# Nanobody design against a Parcubacteria HTH arsR-type domain-containing protein

The target is an HTH arsR-type domain-containing protein from the Parcubacteria group.

Target sequence: MQKLEKAFKALANTKRLQIIRFLLKNKGMSVGEIAEEIETSLKSTSKHLLTLYHAEFLEKDRVHGLTLYNLSGNLGDVERMAVNSIQKHKG

Starting nanobody: QVQLVESGGGLVQAGGSLRLSCAASGFPIIYGYFAWYRQAPGKEREWVAAIRGRNGRTKYADSVKGRFTISRDNAKNTVYLQMNSLKPEDTAVYYCYVIIDGKYWGQGTQVTVSA

Structure prediction before any mutation:
């Protein structure tokens, strides 16, 4: 139940939903690229990304000394349903 | 280590042109959101133009639209600002800026436009 609670709490934020939608269409994105897309400060964007990462929605890779973010390739059932809903959402 | 080094500034007569360069090191520019800012004496630093490193999409301040062009060359890891039809009002120190995993500024390059 605690893992499930963490997943739902991670999704309870408009900016984090926007991050997921952005990463559905864009691979290997830096914090700066994501911050620009969701129109949020670098500091706040970094906090959102860590929240999503710790809830297992995201993966991160180190490339040229940079951390790049992707959607996880190993989403659980609830996480996958949420991502599918975000992908289909109009607006 | 992320570094930005500007060059290409100088003295030019009104109506002339200059091309500024911002050489980036420590990261591939495709991952950065770049901008040029400028600061005239006694004024606050103001945004001039921006470019996304990944896809080359640009934005411009109204005061420079049609006169300035921001561009990048991924192979040279460099961002440019082509400044045409320069006016005395364009006189300032021009700074390169990038957002990537942090916010980084170059040292600035002086542009002086004489009447």
């Amino acid at each position: 139940m605690q893992k499930l609670e963490k997943a739902f709490k991670a999704l309870a934020n408009t900016k984090r939903l926007q991050i997921i939608r952005f990463l559905l269409k864009n691979k290997g994105m830096s914090v700066g690229e994501i911050a620009e897309e969701i129109e949020t400060s670098l500091k706040s964007t970094s906090k959102h990304l860590l929240t999503l990462y710790h809830a297992e929605f995201l993966e991160k890779d180190r490339v040229h000394g940079l951390t790049l973010y992707n959607l996880s390739g190993n989403l659980g059932d609830v996480e996958r349903m949420a991502v599918n809903s975000i992908q289909k959402h109009k607006g | 280590q992320v570094q930005l080094v500007e060059s290409g500034g100088g003295l030019v007569q009104a109506g002339g042109s200059l091309r500024l360069s911002c050489a980036a090191s420590g990261f591939p520019i495709i991952y950065g959101y770049f901008a040029w800012y400028r600061q005239a004496p006694g004024k606050e630093r103001e945004w001039v133009a921006a470019i996304r490193g990944r896809n080359g999409r640009t934005k411009y301040a109204d005061s420079v639209k049609g006169r300035f062009t921001i561009s990048r060359d991924n192979a040279k890891n460099t961002v440019y600002l082509q400044m045409n039809s320069l006016k005395p009002e364009d006189t300032a120190v021009y700074y390169c800026y990038v957002i990537i995993d942090g916010k980084y500024w170059g040292q600035g390059t002086q542009v002086t436009v004489s009447a």

All structures here are computed, and every effect on binding is a prediction that has not been tested by experiment.

## CDR1 and the target surface around S30 and E36

In round 1, Y31T in the binder's CDR1 is predicted to make the nanobody less sticky toward the target (numbering is sequential along each chain, with no antibody scheme). The mutation trades a large aromatic side chain for a small polar one. Neither design settles into a reliable pose, so contacts cannot explain the difference. The starting design is retained.

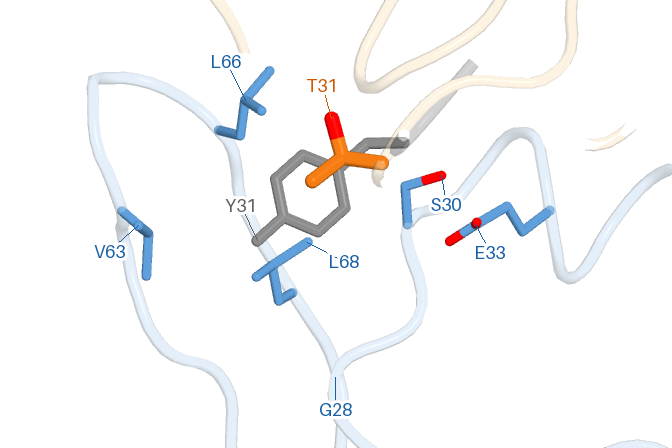
Binder mutation Y31T near target S30, L66 and L68, with the old side chain in gray, the new one in orange and target residues in blue. Here and below, any dashes link polar atoms that lie close in one sampled model; some don't hold up in repeat predictions, and the text doesn't count them.

Round 2 tries Y33I, also in CDR1, and the predicted effect is favorable. The complex now has a credible pose, in which binder I33 rests against the helical target residue E36. A compact, branched side chain may fit this helix more easily than a tyrosine ring, although there is no dependable earlier pose for comparison. Y33I is carried forward.

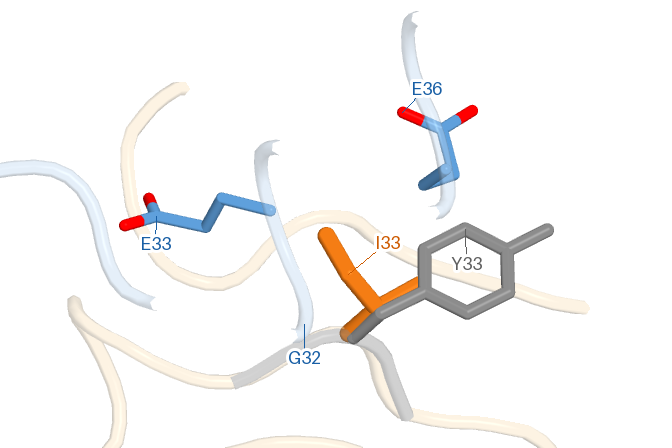
Binder mutation Y33I beside target G32, E33 and E36.

When it comes to Y31L in round 3, modeled binding gets worse. In the best design so far, binder Y31 has a backbone hydrogen bond to target S30 and lies against the target's strand residues L66 and L68. Leucine preserves the hydrogen bond and the L68 contact but loses L66, which suggests that it is too small to span this hydrophobic patch. Tyrosine stays.

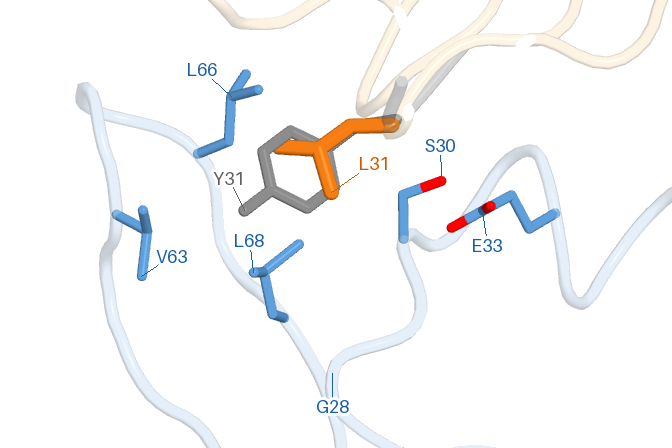
Binder mutation Y31L with target S30, L66 and L68.

## CDR3, CDR2 and the target's helices

Relative to the best design so far, round 4's I100S in CDR3 is expected to bind worse. Both residues form a main-chain hydrogen bond with the backbone of target G32, so that contact does not explain the decline. Serine may offer too little nonpolar bulk or leave the loop less well shaped. The mutation is dropped.

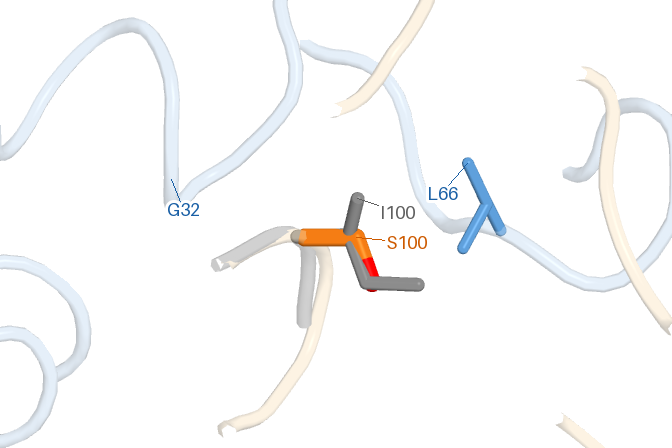
Binder mutation I100S near target G32 and L66.

In round 5, the CDR3 mutation K103W leaves the modeled binder about as sticky as before. Lysine only grazes target L42, whereas tryptophan sits against it. An aromatic ring is a reasonable partner for leucine, but the fuller contact brings no evident net benefit, and the mutation is not kept.

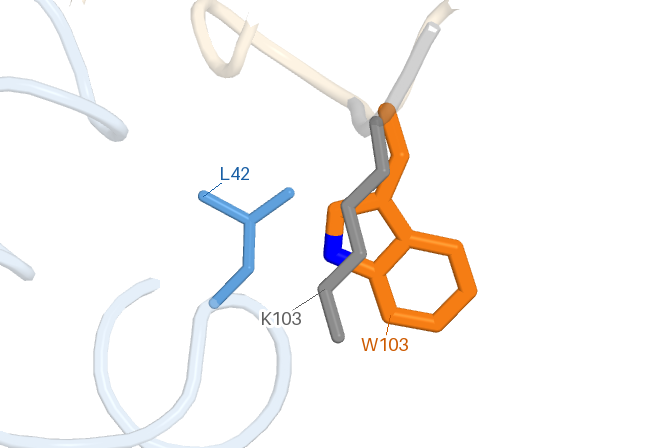
Binder mutation K103W next to target L42.

I100Y, in round 6, has essentially no effect on predicted binding. The nanobody does, however, adopt a different pose. In place of the backbone pairing with target G32, binder Y100 leans on target K27 and makes a backbone hydrogen bond to target N70. The tie is therefore between different arrangements and says little about how tyrosine would fit the original site. Isoleucine stays.

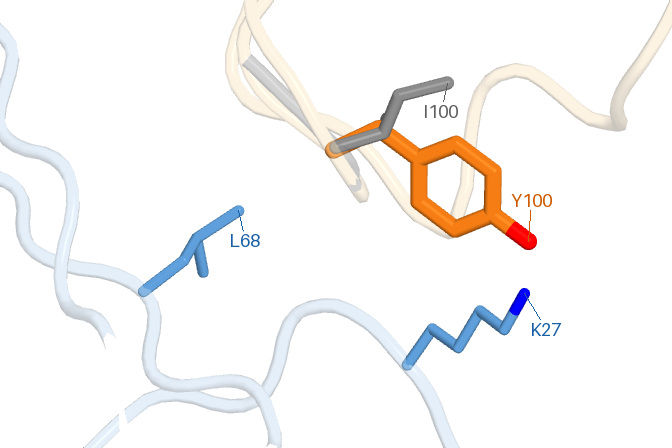
Binder mutation I100Y near target K27 and L68, with the old binder laid onto the new pose.

With K103E in round 7, predicted binding gets better. Glutamate, like the lysine it replaces, only brushes target L42, so direct contacts do not account for the gain. Since tryptophan also removes the positive charge and does not help, the negative charge itself may matter, perhaps through longer-range electrostatics or the shape of CDR3. K103E joins Y33I in the best design so far.

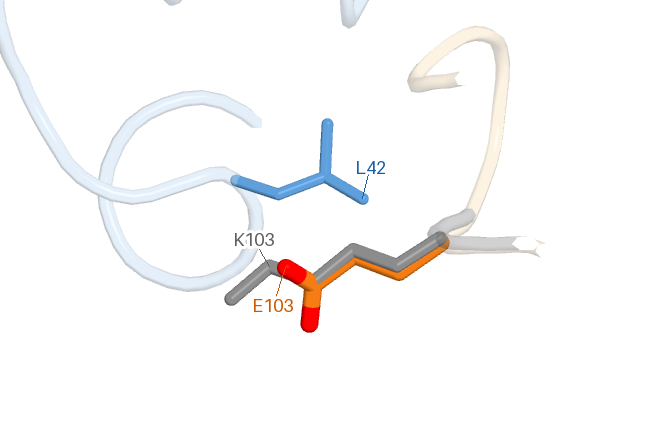
Binder mutation K103E next to target L42.

Compared with that design, round 8's R52A in CDR2 is predicted to bind about the same. Binder R52 forms salt bridges with target E36 and E37, while alanine has no lasting contact with the target. Elsewhere, binder D101 comes to rest against target L66. That contact may offset the loss, or the salt bridges may be worth little, as often happens where water competes for charged groups. R52 is retained.

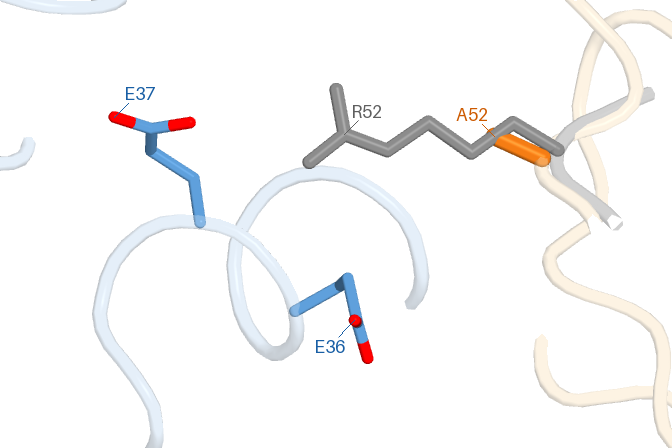
Binder mutation R52A with target E36 and E37.

## The target's strand patch and the surface around L42

In round 9, Y31K renders the binder far less sticky in the prediction. Binder Y31 has its backbone hydrogen bond to target S30 and covers target L66 and L68, but with lysine no reliable pose emerges. A flexible, charged side chain is probably a poor substitute for a ring against these leucines. The mutation is discarded.

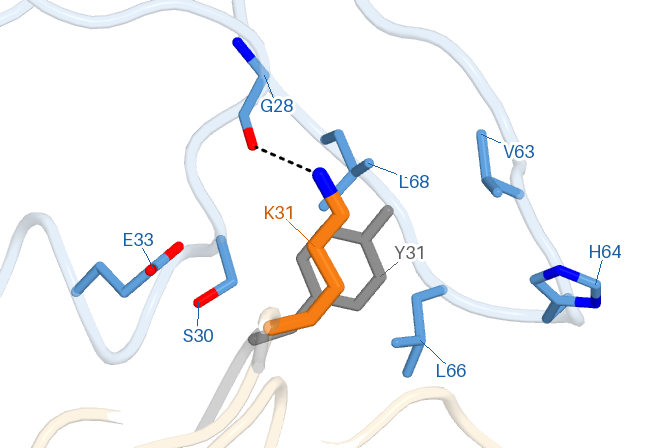
Binder mutation Y31K among target S30, H64, L66 and L68.

Round 10 places G102L in CDR3, and its computed effect is neutral. Glycine and leucine both make only glancing contact with target L42, so the added hydrophobic side chain apparently finds little to bury itself against. Glycine stays.

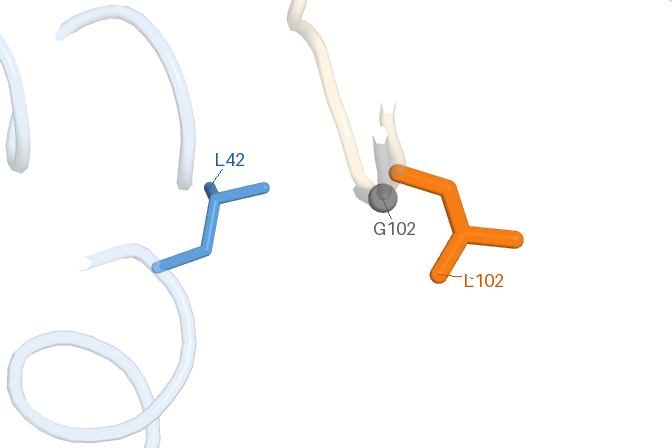
Binder mutation G102L near target L42.

As for Y31F/R54W, which alters CDR1 and CDR2 together in round 11, predicted binding gets much worse. Beforehand, binder R54 hydrogen-bonds to the backbone of target G28, lies along target M29 and forms a salt bridge with target E33. Afterward, the nanobody cannot be placed with confidence. Tryptophan cannot supply arginine's charge, and phenylalanine keeps the ring of binder Y31 but lacks its hydroxyl. Either mutation or both could be responsible, and neither is kept.

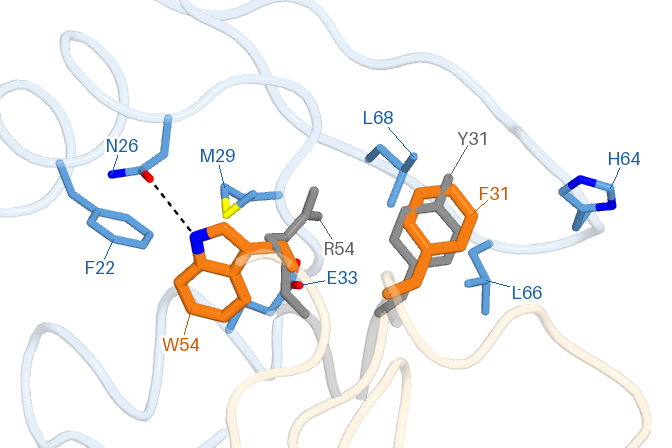
Binder mutations Y31F/R54W with target M29, E33, L66 and L68.

Against the best design so far, round 12's I99H in CDR3 is expected to bind worse. Both side chains press against target G32 and L42, so the partners are unchanged. The likely difference is chemical, since a polar imidazole is less suited than an aliphatic group to a surface of glycine and leucine. Histidine is rejected.

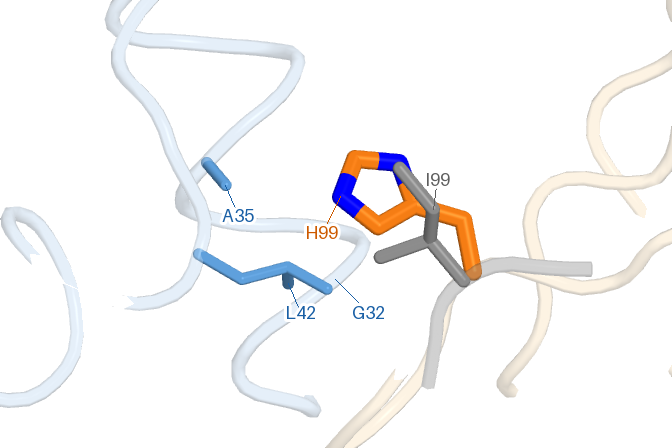
Binder mutation I99H beside target G32, A35 and L42.

In round 13, I99L makes the modeled binder stickier toward the target. Leucine meets the same target residues, G32 and L42. It has isoleucine's size and nonpolar character but branches farther from the backbone, which may give a closer fit. Taken with the histidine result, this suggests that the site is sensitive to both polarity and shape. I99L is carried forward.

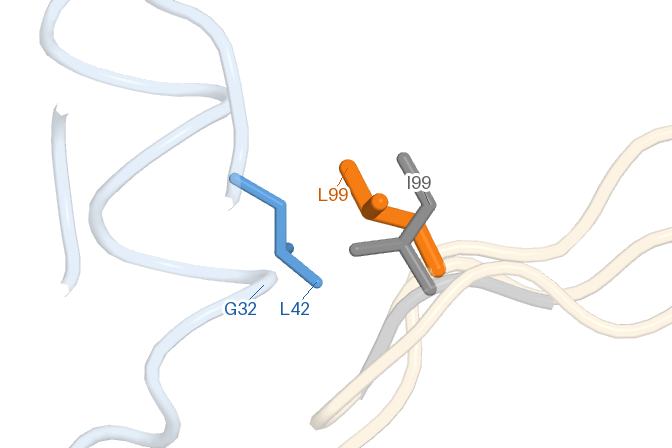
Binder mutation I99L beside target G32 and L42.

Y31V/R54Y, in round 14, is predicted to be strongly unfavorable. No trustworthy pose remains to compare with the earlier contacts of binder Y31 (target S30, L66 and L68) and binder R54 (target G28, M29 and E33). Valine has less reach across the leucines, and tyrosine at position 54 cannot form a salt bridge. Both are plausible costs, but this round cannot separate them. The pair is dropped.

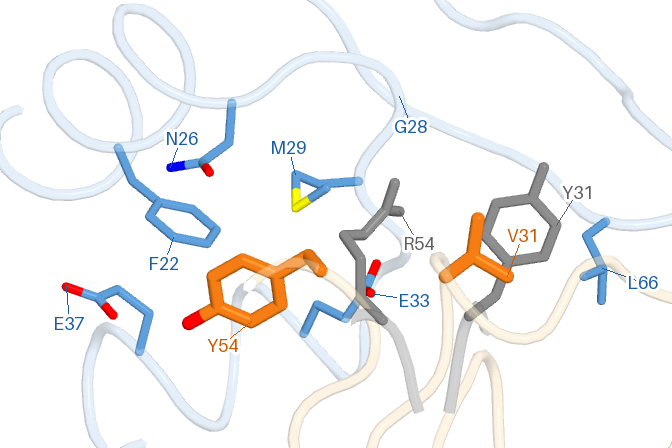
Binder mutations Y31V/R54Y with target G28, M29, E33 and L66.

## CDR1 and CDR3 across the target's helices and strands

When it comes to I33L in round 15, computed binding gets worse. At this stage binder I33 lies against target E33 and E36. Leucine keeps those contacts and also reaches target G32, so touching more residues does not ensure a better design. Isoleucine's branching near the backbone may suit this spot better than either leucine or the original tyrosine. The same exchange that helps at binder position 99 hurts here, and I33 stays.

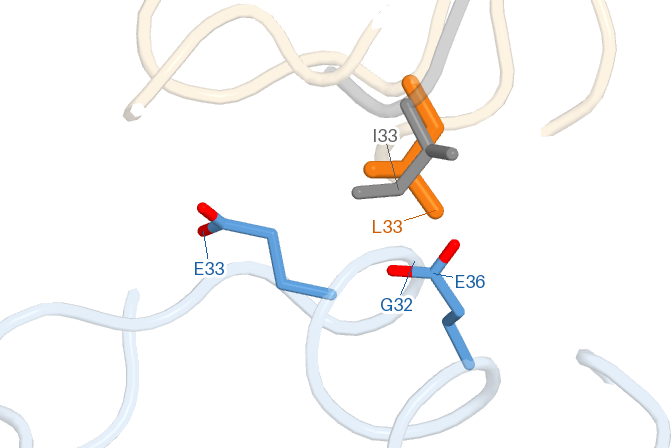
Binder mutation I33L beside target G32, E33 and E36.

Relative to the best design so far, round 16's I30F/F34L in CDR1 is predicted to bind better. Binder position 30 only skims target E33 before and after, and position 34 has no persistent target contact in either form. The new interaction lies in CDR2, where binder K59 gains a salt bridge with target E36. The pair may act indirectly by adjusting how the loops sit, though neither mutation can be credited alone. Both are carried forward.

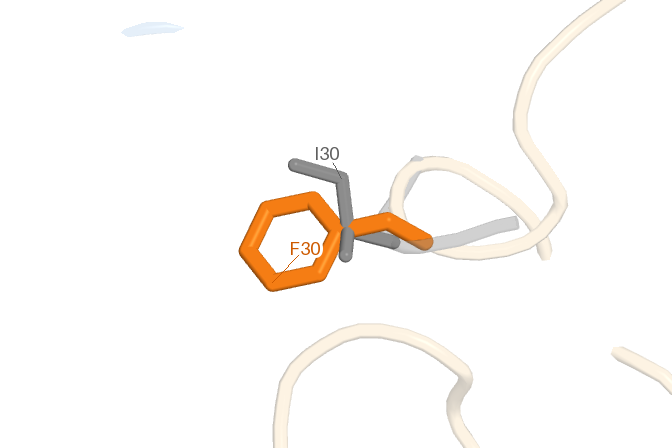
Binder mutation I30F, with no target residue close enough to be drawn.

In round 17, D101I in CDR3 is expected to leave the binder less sticky. Aspartate and isoleucine both rest against target L66, so the contacts do not explain the result. Although isoleucine looks like the natural partner for a leucine, aspartate often supports tight turns and may help shape this loop. D101 is retained.

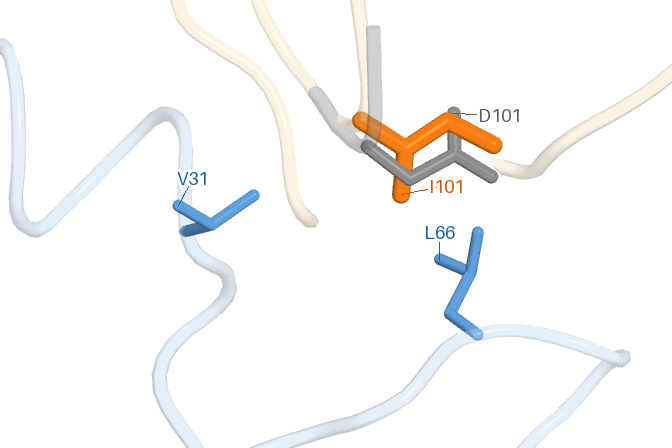
Binder mutation D101I near target V31 and L66.

Round 18 tries Y31R, and the modeled effect is strongly unfavorable. Where tyrosine engages target S30, L66 and L68, the arginine variant has no dependable pose. The result echoes lysine and supports the inference that a long, positive side chain does not suit this hydrophobic patch. Tyrosine stays.

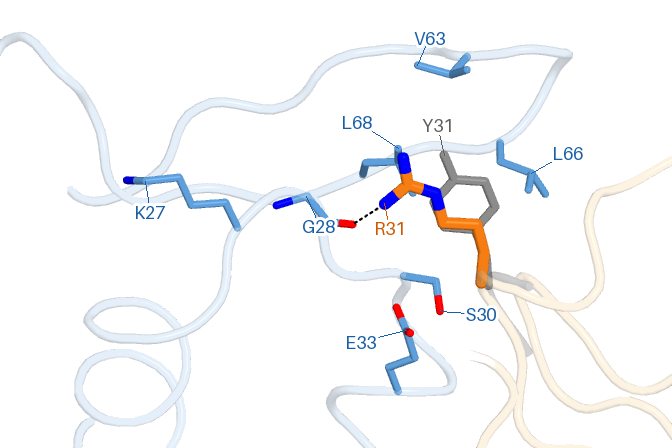
Binder mutation Y31R among target S30, E33, L66 and L68.

With G102Q in round 19, predicted binding stays about where it was. Glutamine, like glycine, scarcely reaches target L42. Neither this polar side chain nor the earlier leucine makes a clear difference, as would be expected at the rim of an interface. The mutation is not kept.

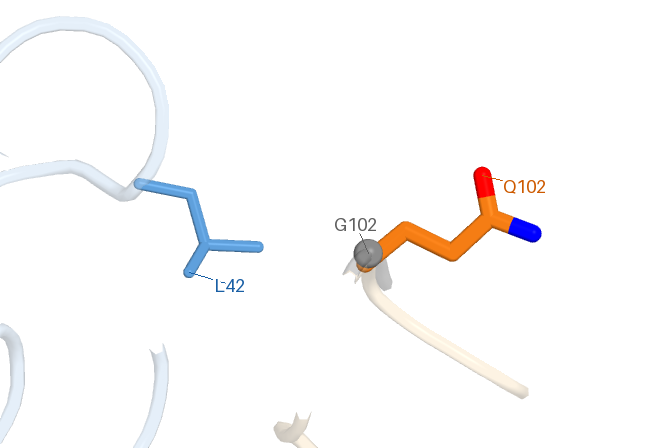
Binder mutation G102Q near target L42.

## The whole interface

The best design overall comes from round 16 and carries I30F/Y33I/F34L/I99L/K103E. It is predicted to bind far better than the starting nanobody, although confidence in its modeled interface is only moderate.

Final nanobody: QVQLVESGGGLVQAGGSLRLSCAASGFPIFYGILAWYRQAPGKEREWVAAIRGRNGRTKYADSVKGRFTISRDNAKNTVYLQMNSLKPEDTAVYYCYVLIDGEYWGQGTQVTVSA

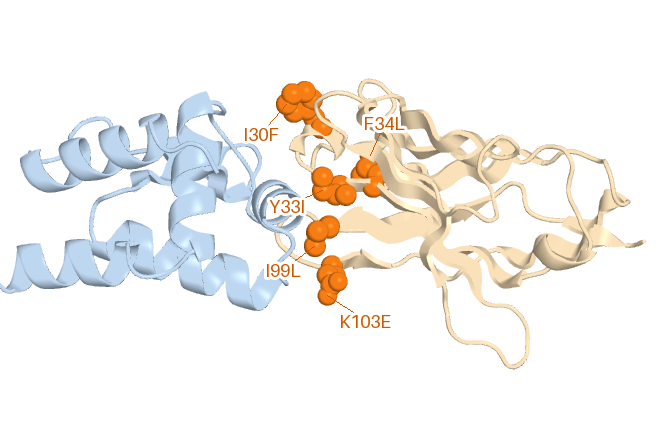
The whole final complex, with the target in pale blue, the binder in pale orange and side chains that differ from the start as orange spheres.

Over the target's strand residues L66 and L68, the predictions favor tyrosine at binder position 31, with its backbone hydrogen bond to target S30. Binder I100 and D101 also lie against L66, and binder P28 meets target H64 nearby. On the target's helices, they favor aliphatic side chains of particular shapes: binder I33 against target E33 and E36, and binder L99 against target G32 and L42. Next to L99, binder I100 pairs its backbone with that of target G32.

The target's acidic residues are met by positive side chains from CDR2, with binder R54 reaching E33, R52 reaching E36 and E37, and K59 reaching E36. R52 appears dispensable in the design where it is tested. R54 is prudent to keep, although it is only ever changed together with Y31. Away from the close contacts, the predictions favor binder E103 and the F30/L34 pair, and are indifferent to the replacements tried at position 102.

Above all, the predictions argue against replacing binder Y31, particularly with a positive residue or together with R54. They also disfavor histidine at binder position 99, serine at 100, isoleucine at 101, and leucine or tyrosine at 33.